The target was an antirestriction protein from Burkholderia, possibly a single domain of it, with this sequence: MIAANSAEQRDINARLVGTAQRSRFLVDLFGTRLSIAGEARVFGCARRLSTDYTGGYWNFYRLPNGSGYLAPEVPPASGKFDVCIAANSYEGSVSADAFGIIVTSYVLNGLVFDLAQRRLDCDVLADKYHALVNYAKQHDERIEILRAID

The starting design was a 93-residue minibinder: NRELRKLLVIIRNKKGIVMALYFELERRRRRRGDDDDDDAEELERALQELAEMYKELKSELYNDGDGGFDREFIRELIRIVLDDISDFFRRRR

Computed backbone of the complex, before any changes:
């Protein structure tokens, strides 16, 4: 059985990163010094934003605009992640793909802030954040994603 | 305009931090009753100011790509925003 719509969407908009290229993807997204910490923050953020998240494998996606994101391969049994973000009063249910975009956006945002507080260069990370947000504006779940990251 | 894009990210994060602190203080206030709490009022005002600044900068960035903002002015705003958070945390220790 073939899920043609899922494969076609990923081929057109986001490109799945092959196993051999995962470490390079993390360096490209978070930078050499933050590649390990950035990935760890993605998993920690996922736990904070949704009690439905119980671990599992994550796919990495490159975007045509030079940014990227990580997303769980397998959604919860319900098919969606219930997301609760008290800091901006957001509650909603989203696909694994949208959940990954939300989580990655929060991690990029936090890393920019941390570097800026330390007076370190955060230009590349800020560019990655804005490019990811721009991609989210054209996503099928854009309303939920943009509300979650607002 | 790279500096303006950085400022927007920084303000977005600060807004989230202030909101989380506000909710924490509100939870404590509800458990203690209607105590007079100047810190909660200060955070609410700071949150309103940050939300307005975030909205204005978002509008300026997305509706007018030229911007017209001076780079040195934006760098100074970034420093002020970061210092305000640090000052509040010092008072809350």
């Amino acid at each position: 059985m073939i899920a043609a719509n899922s494969a076609e969407q990923r081929d057109i908009n986001a490109r799945l990163v092959g196993t051999a290229q995962r470490s390079r993807f993390l360096v490209d997204l978070f930078g050499t010094r933050l590649s390990i910490a950035g990935e760890a923050r993605v998993f920690g953020c996922a736990r904070r934003l949704s009690t439905d998240y119980t671990g599992g494998y994550w796919n990495f996606y490159r975007l045509p605009n030079g940014s990227g994101y990580l997303a769980p391969e397998v959604p919860p049994a319900s098919g969606k992640f219930d997301v609760c973000i008290a800091a901006n009063s957001y509650e909603g249910s989203v696909s694994a793909d949208a959940f990954g975009i939300i989580v990655t956006s929060y991690v990029l945002n936090g890393l920019v802030f941390d570097l800026a507080q330390r007076r370190l260069d955060c230009d590349v990370l800020a560019d990655k954040y804005h490019a990811l947000v721009n991609y989210a504006k054209q996503h099928d779940e854009r309303i939920e994603i943009l509300r979650a990251i607002d | 305009n790279r500096e303006l894009r950085k400022l927007l990210v920084i303000i977005r994060n600060k807004k989230g931090i202030v909101m989380a602190l506000y909710f924490e203080l509100e939870r404590r206030r509800r458990r203690r009753g209607d105590d007079d709490d100047d810190d909660a009022e200060e955070l609410e005002r700071a949150l309103q100011e940050l939300a307005e600044m975030y909205k204005e900068l978002k509008s300026e960035l997305y509706n007018d790509g030229d911007g017209g903002f001076d780079r040195e002015f934006i760098r100074e705003l970034i420093r002020i925003v970061l210092d305000d958070i640090s000052d509040f945390f010092r008072r809350r220790r």

The site was mostly helical. The target's Val112, Phe113, Ala116 and Tyr129 offered a hydrophobic surface, bordered by polar residues such as Asn109 and His130, with Asp123 and Asp127 toward one end and Asp150, the last residue of the chain, toward the other. The binder laid its first helix across this surface, supported by Tyr54 and Lys58 from its second helix and Leu82 from its third. All structures here were computed, so every effect on binding is a prediction rather than a measurement.

Each variant was made from, and compared with, the best design up to that point, which I call the template.

## Variant 1: I10L

The I10L variant showed reduced predicted binding. Ile10, in the binder's first helix, had rested against the target's Phe113 and Ala116, whereas the leucine version could not be placed reliably. Leucine is just as hydrophobic but branches one carbon farther out, so the difficulty may have been shape. The starting design remained the template.

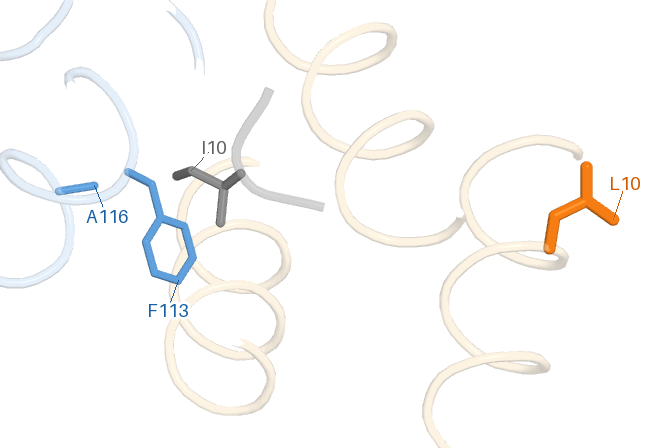
I10L beside the target's Phe113 and Ala116, overlaid on the earlier pose, with the old side chain gray, the new one orange and target residues blue. Dashes in these pictures mark polar contacts in a single prediction; only those that persist from model to model count as bonds in the text.

## Variant 2: R2K and R5L

With R2K and R5L, predicted affinity worsened. Near the start of the first helix, Arg2 had formed salt bridges with the target's Asp123 and Asp127, while Arg5 had paired with Asp127 and lain against His130. Lysine keeps the charge with a shorter reach, and leucine removes it. The variant had no dependable bound model, and neither substitution could be blamed separately.

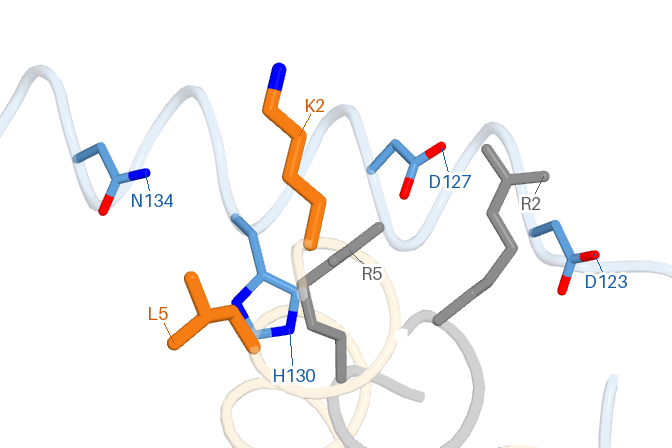
R2K and R5L, overlaid on the earlier pose, with the target's Asp123, Asp127 and His130.

## Variant 3: K6N and R79D

Together, K6N and R79D were predicted to hinder binding. The binder's Lys6 had touched the target's Cys122 and formed a salt bridge with Asp123, which a short, neutral asparagine cannot do. Arg79, in the third helix, had only grazed the target's Arg119. An aspartate there might seem a better charge match, but the pair left the binding mode uncertain and was dropped.

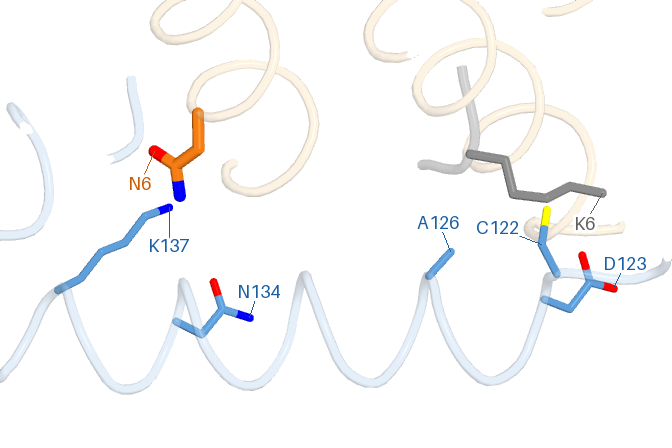
K6N, overlaid on the earlier pose, near the target's Cys122, Asp123 and Ala126.

## Variant 4: V9L

For the V9L variant, modeled binding improved greatly. Val9 had sat in the middle of the first helix's binding face, against the target's Asn109, Val112, Tyr129 and His130, with its backbone hydrogen-bonded to Asn109. Leucine kept all of this and also reached Ala126, suggesting that it filled space valine had left empty. The gain came even though the binder's Lys6 lost its contact with Cys122 and Asn13 its hydrogen bond to Asn109. This variant became the template.

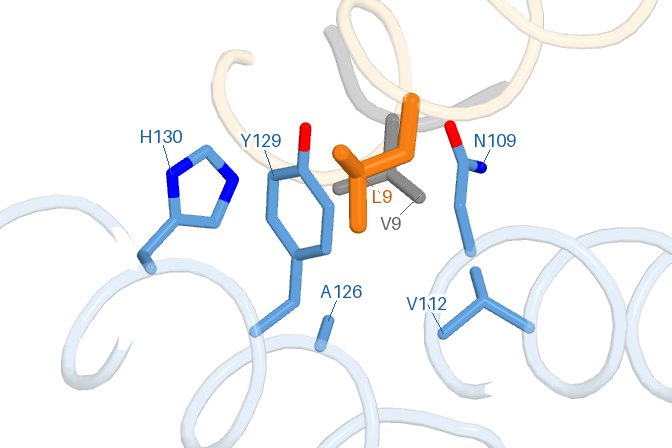
V9L among the target's Asn109, Val112, Ala126, Tyr129 and His130.

## Variant 5: N13A and L82F

The variant with N13A and L82F showed weaker computed binding. In the first helix, Ala13 touched the target's Phe113 as asparagine had. In the third, Leu82 had spanned the target's Phe113, Ala116 and Gln117, but phenylalanine met only Phe113. The binder's Lys14 gained a contact with that ring, while Tyr54 lost its hydrogen bond to the target's Asp150. A bulky aromatic may have fitted poorly at position 82, though the alanine could also have contributed. The V9L template stood.

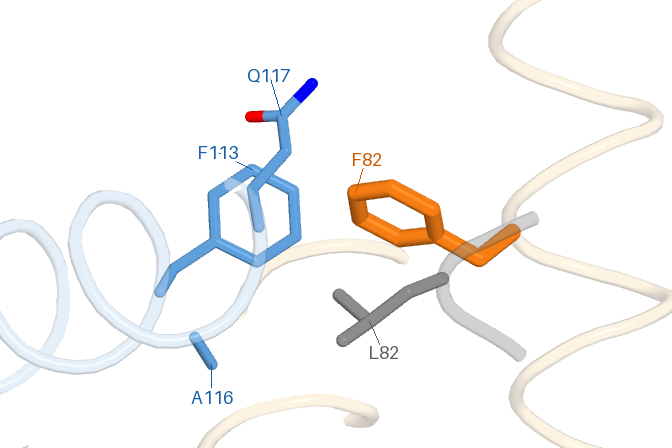
L82F beside the target's Phe113, Ala116 and Gln117.

## Variant 6: R5E and L82I

With R5E and L82I, expected affinity fell steeply, and no convincing complex emerged. In this template the binder's Arg5 lay against the target's His130 and hydrogen-bonded to it through the backbone. Glutamate would bring negative charge near the target's Asp127, while isoleucine would reshape the side chain covering Phe113, Ala116 and Gln117. Either could have been responsible.

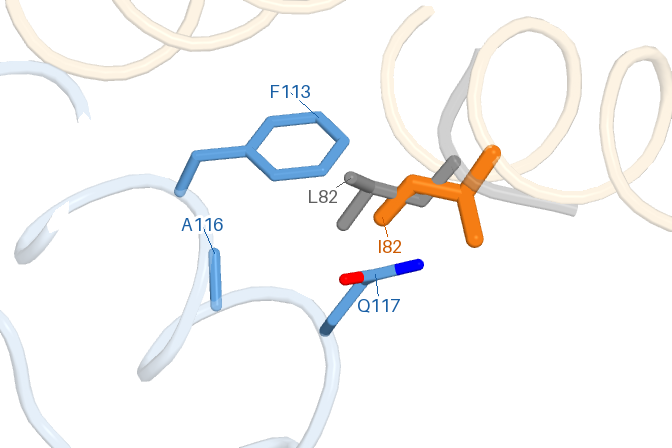
L82I with the target's Phe113, Ala116 and Gln117.

## Variant 7: R12L

For this binder, R12L was predicted to hinder binding severely. Arg12, in the first helix, had lain against the target's Tyr106 and Ile149 and hydrogen-bonded to Asn109 and the backbone of Ile149. Leucine can supply a greasy surface but has neither arginine's reach nor its hydrogen-bond donors. That probably explains why the variant found no well-defined position on the target.

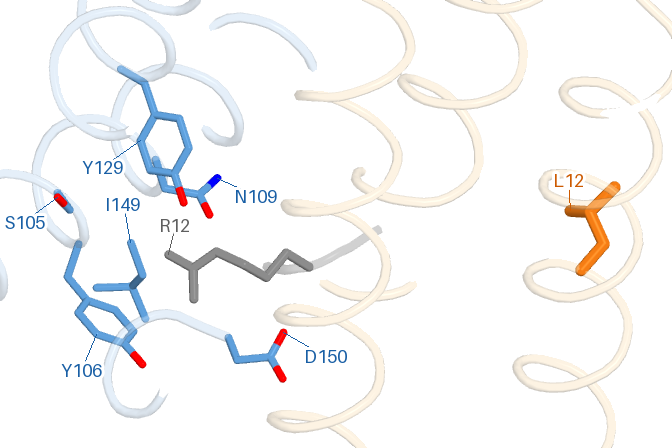
R12L, overlaid on the earlier pose, near the target's Tyr106, Asn109 and Ile149.

## Variant 8: R5S

For the R5S variant, predicted binding deteriorated sharply, and its placement was unreliable. Serine is too short to cover the target's His130 as the binder's Arg5 had, and it gives up a positive charge beside an acidic patch. The backbone hydrogen bond needs no particular side chain, however, so the old contacts explained the size of the loss only in part.

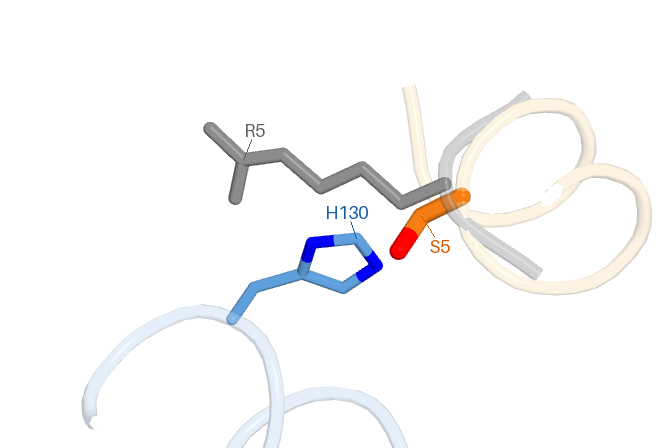
R5S next to the target's His130.

## Variant 9: R12A and Y54H

The variant with R12A and Y54H showed much poorer predicted binding. Alanine removed the side chain through which the binder's Arg12 had engaged the target's Tyr106, Asn109 and Ile149. In the second helix, histidine shortened the reach of Tyr54, which had touched and hydrogen-bonded to the target's Asp150. No trustworthy bound structure resulted. Losing the arginine may have been enough, given R12L, but Y54H was never tried alone.

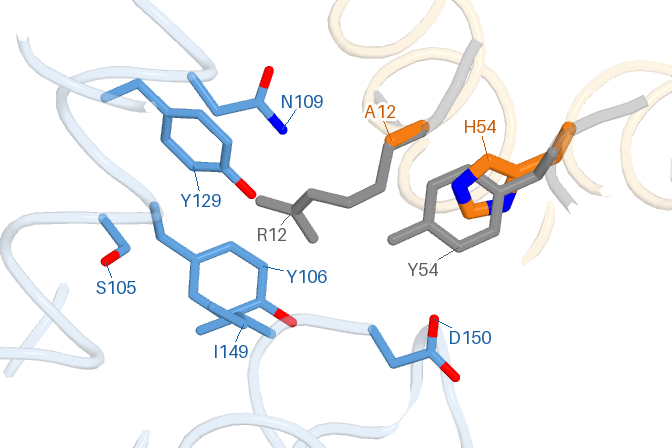
R12A and Y54H near the target's Tyr106, Asn109, Ile149 and Asp150.

## Variant 10: L9M and R12M

With L9M and R12M, modeled affinity dropped heavily, leaving the arrangement of the complex in doubt. Methionine is more flexible than the binder's Leu9, which had fitted among the target's Val112, Ala126 and Tyr129. At position 12 it mimics arginine's aliphatic stem but cannot donate hydrogen bonds to Asn109 or Ile149. This agreed with the earlier replacements of Arg12 and left the effect of Met9 open.

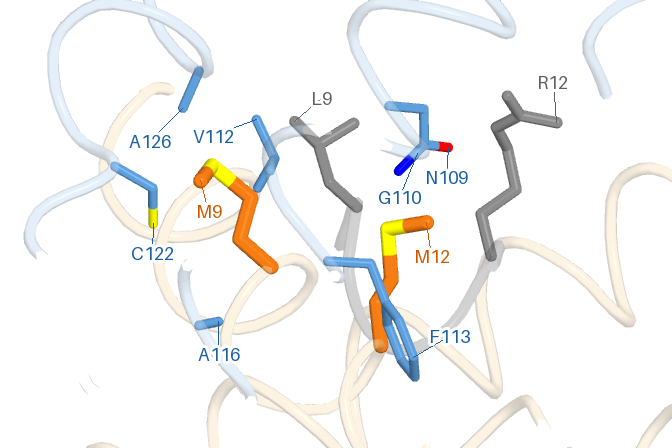
L9M and R12M, overlaid on the earlier pose, with target residues including Asn109, Val112 and Ala126.

## Variant 11: L8A and K15E

The combination of L8A and K15E was predicted to hinder binding badly. Both first-helix residues had been marginal, with Leu8 brushing the target's His130 and Lys15 its Asp150. Such light contacts hardly accounted for the lack of a credible complex. Glutamate may have been repelled by Asp150 and the terminal carboxylate, or losing the leucine may have loosened the binder's own packing.

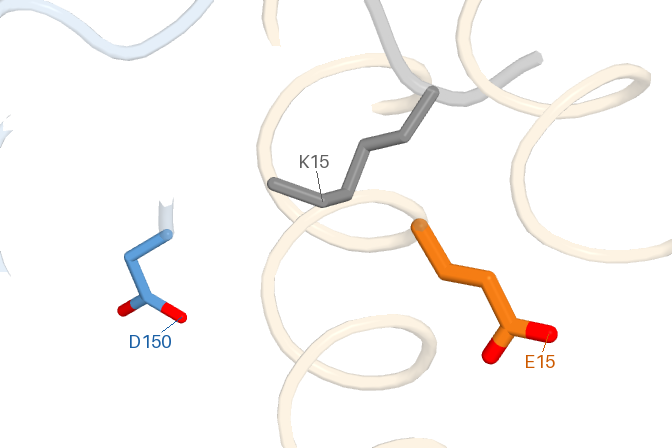
K15E, overlaid on the earlier pose, near the target's Asp150.

## Variant 12: N13H and I85H

For the variant with N13H and I85H, computed binding improved. The binder's Asn13 had touched the target's Phe113, and histidine kept that contact while extending to Gly110. A glycine leaves an exposed patch of helix that a flat ring can cover well. Position 85, in a binder loop, made no persistent target contact before or after. The contacts therefore pointed toward His13, although its effect was not isolated. Both substitutions entered the template.

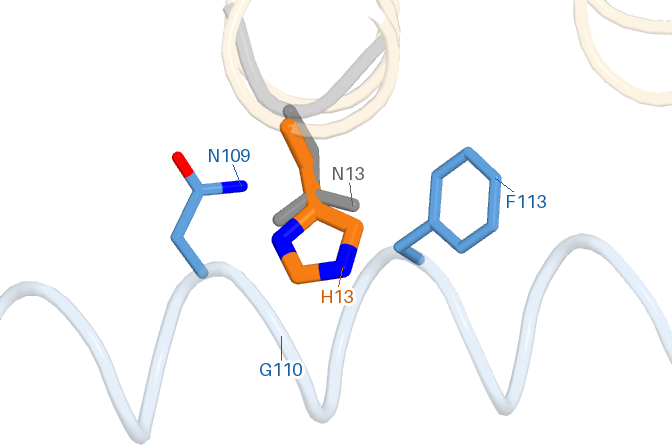
N13H beside the target's Asn109, Gly110 and Phe113.

## Variant 13: R92Q

The R92Q variant showed essentially unchanged predicted binding. The position lay in the binder's fourth helix, where neither arginine nor glutamine had lasting contact with the target. Removing a charge away from the interface seemed to matter little, and the template kept Arg92.

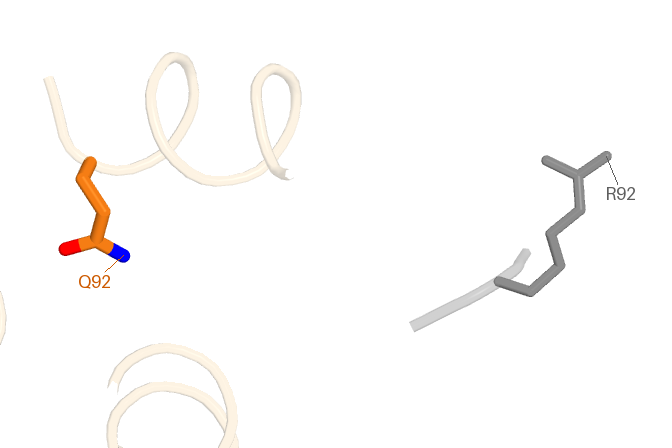
R92Q, with the old binder overlaid on the new pose and no target residue close enough to draw.

## Variant 14: I10L

When I10L was tried on the current template, predicted affinity worsened greatly. The binder's Ile10 had still been seated against the target's Phe113 and Ala116, and leucine again gave no reliable binding mode. The same direction in two backgrounds suggested a real preference in the models for isoleucine's β-branched shape, even though leucine had suited the position next door.

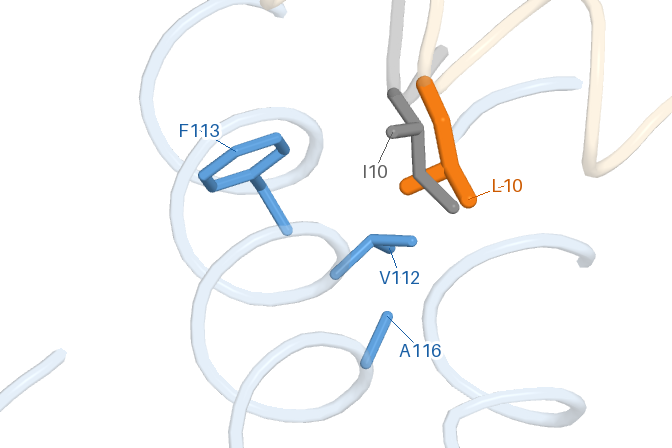
I10L with the target's Val112, Phe113 and Ala116.

## Variant 15: M19K and R91Q

For this binder, M19K with R91Q was expected to impair binding substantially, and the variant could not be positioned with confidence. Met19, farther along the first helix, had leaned on Ala87 in a target loop, whereas the binder's Arg91 had no regular partner on the target. Putting a charge against a small nonpolar surface was the likelier problem, though the two substitutions were not separated.

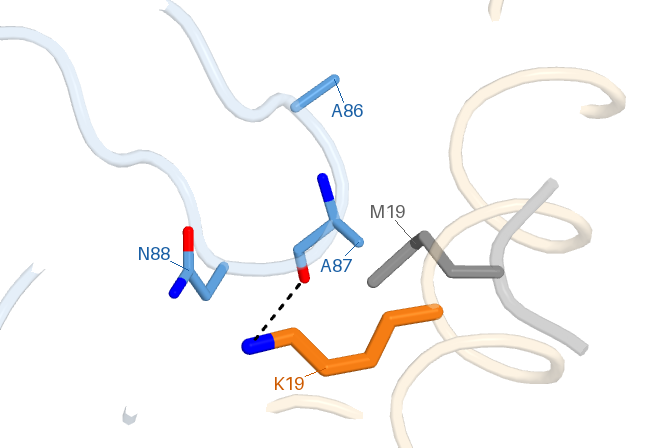
M19K near the target's Ala86, Ala87 and Asn88.

## Variant 16: R5I and K58I

For the variant with R5I and K58I, modeled binding deteriorated markedly. The binder's Arg5 had covered the target's His130, and Lys58, in the second helix, had formed a salt bridge with the target's Asp150. Isoleucines removed positive charge near both acidic ends of the site, and the one at 58 could not replace the salt bridge. With no secure model of the complex, their shares in the loss remained unknown.

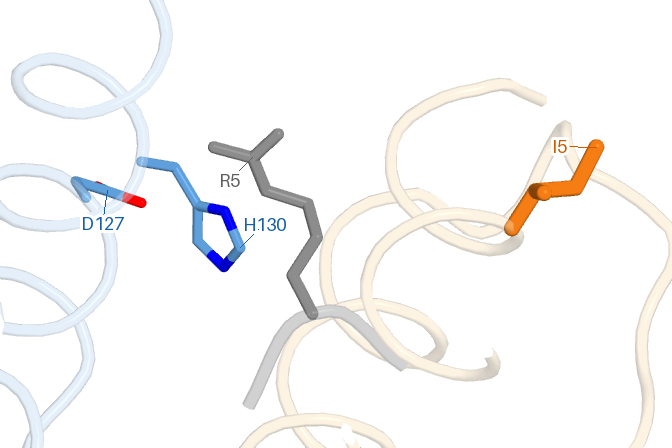
R5I, overlaid on the earlier pose, near the target's Asp127 and His130.

## Variant 17: R5G and K15R

The variant with R5G and K15R showed improved predicted binding. Gly5 gave up the side-chain contact with the target's His130 but kept the backbone hydrogen bond. Lys15 had made no consistent contact in this template, whereas arginine hydrogen-bonded to the backbone of the target's Asp150. Elsewhere, the binder's Lys6 regained its contact with the target's Cys122, and Arg79 settled against Arg119.

Arg15 may have compensated for losing Arg5, or glycine may have let the helix sit differently. The contacts did not explain why glycine was tolerated here when serine had fared so badly. Both substitutions were kept.

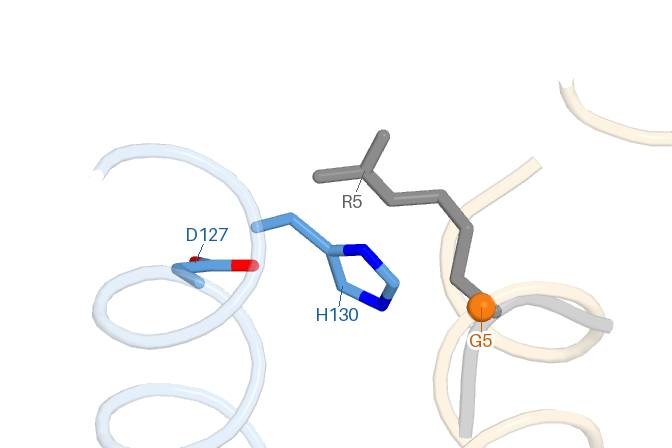
R5G near the target's Asp127 and His130.

## The final design

That last variant was the best overall, carrying R5G, V9L, N13H, K15R and I85H: NRELGKLLLIIRHKRGIVMALYFELERRRRRRGDDDDDDAEELERALQELAEMYKELKSELYNDGDGGFDREFIRELIRIVLDDHSDFFRRRR

It was predicted to bind far better than the starting design, with a confidently modeled interface.

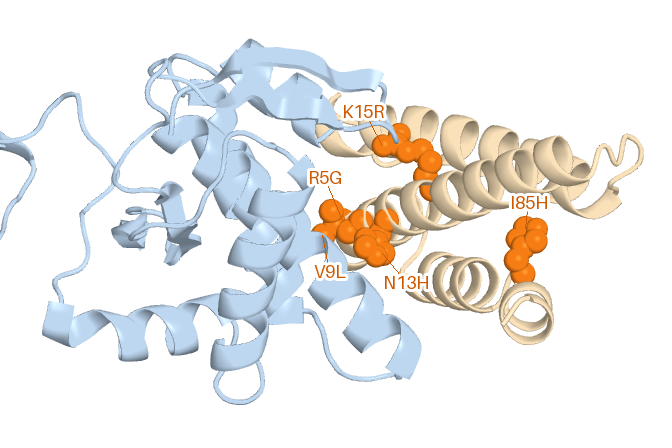
The final complex, with the target pale blue, the binder pale orange and the side chains that differ from the start as orange spheres.

## What this target wants

The predictions favored a helix with closely fitted hydrophobic side chains at its center. The clearest preferences were leucine at binder position 9, reaching the target's Val112, Ala126 and Tyr129, and isoleucine at 10, against Phe113 and Ala116. The binder's His13, Ile17 and Leu82 completed the cover around Phe113, and Met19 met the target's Ala87, though none of these was tested alone.

Around that center, the models favored long, basic or hydrogen-bonding side chains. Arg12 tied the binder to the target's Tyr106, Asn109 and Ile149, and every variant lacking it fared much worse. The binder's Arg2 and Lys6 paired with the acidic patch at Asp123 and Asp127, while Arg15, Tyr54 and Lys58 converged on the target's Asp150.

The predictions argued against leucine at binder position 10 and nonpolar residues at 12. On the weaker evidence of paired substitutions, they also argued against acidic residues facing the target's aspartates, a charge at 19 and reshaping Leu82. Position 5 called for caution, since serine alone was strongly disfavored and glycine was favored only in the company of Arg15.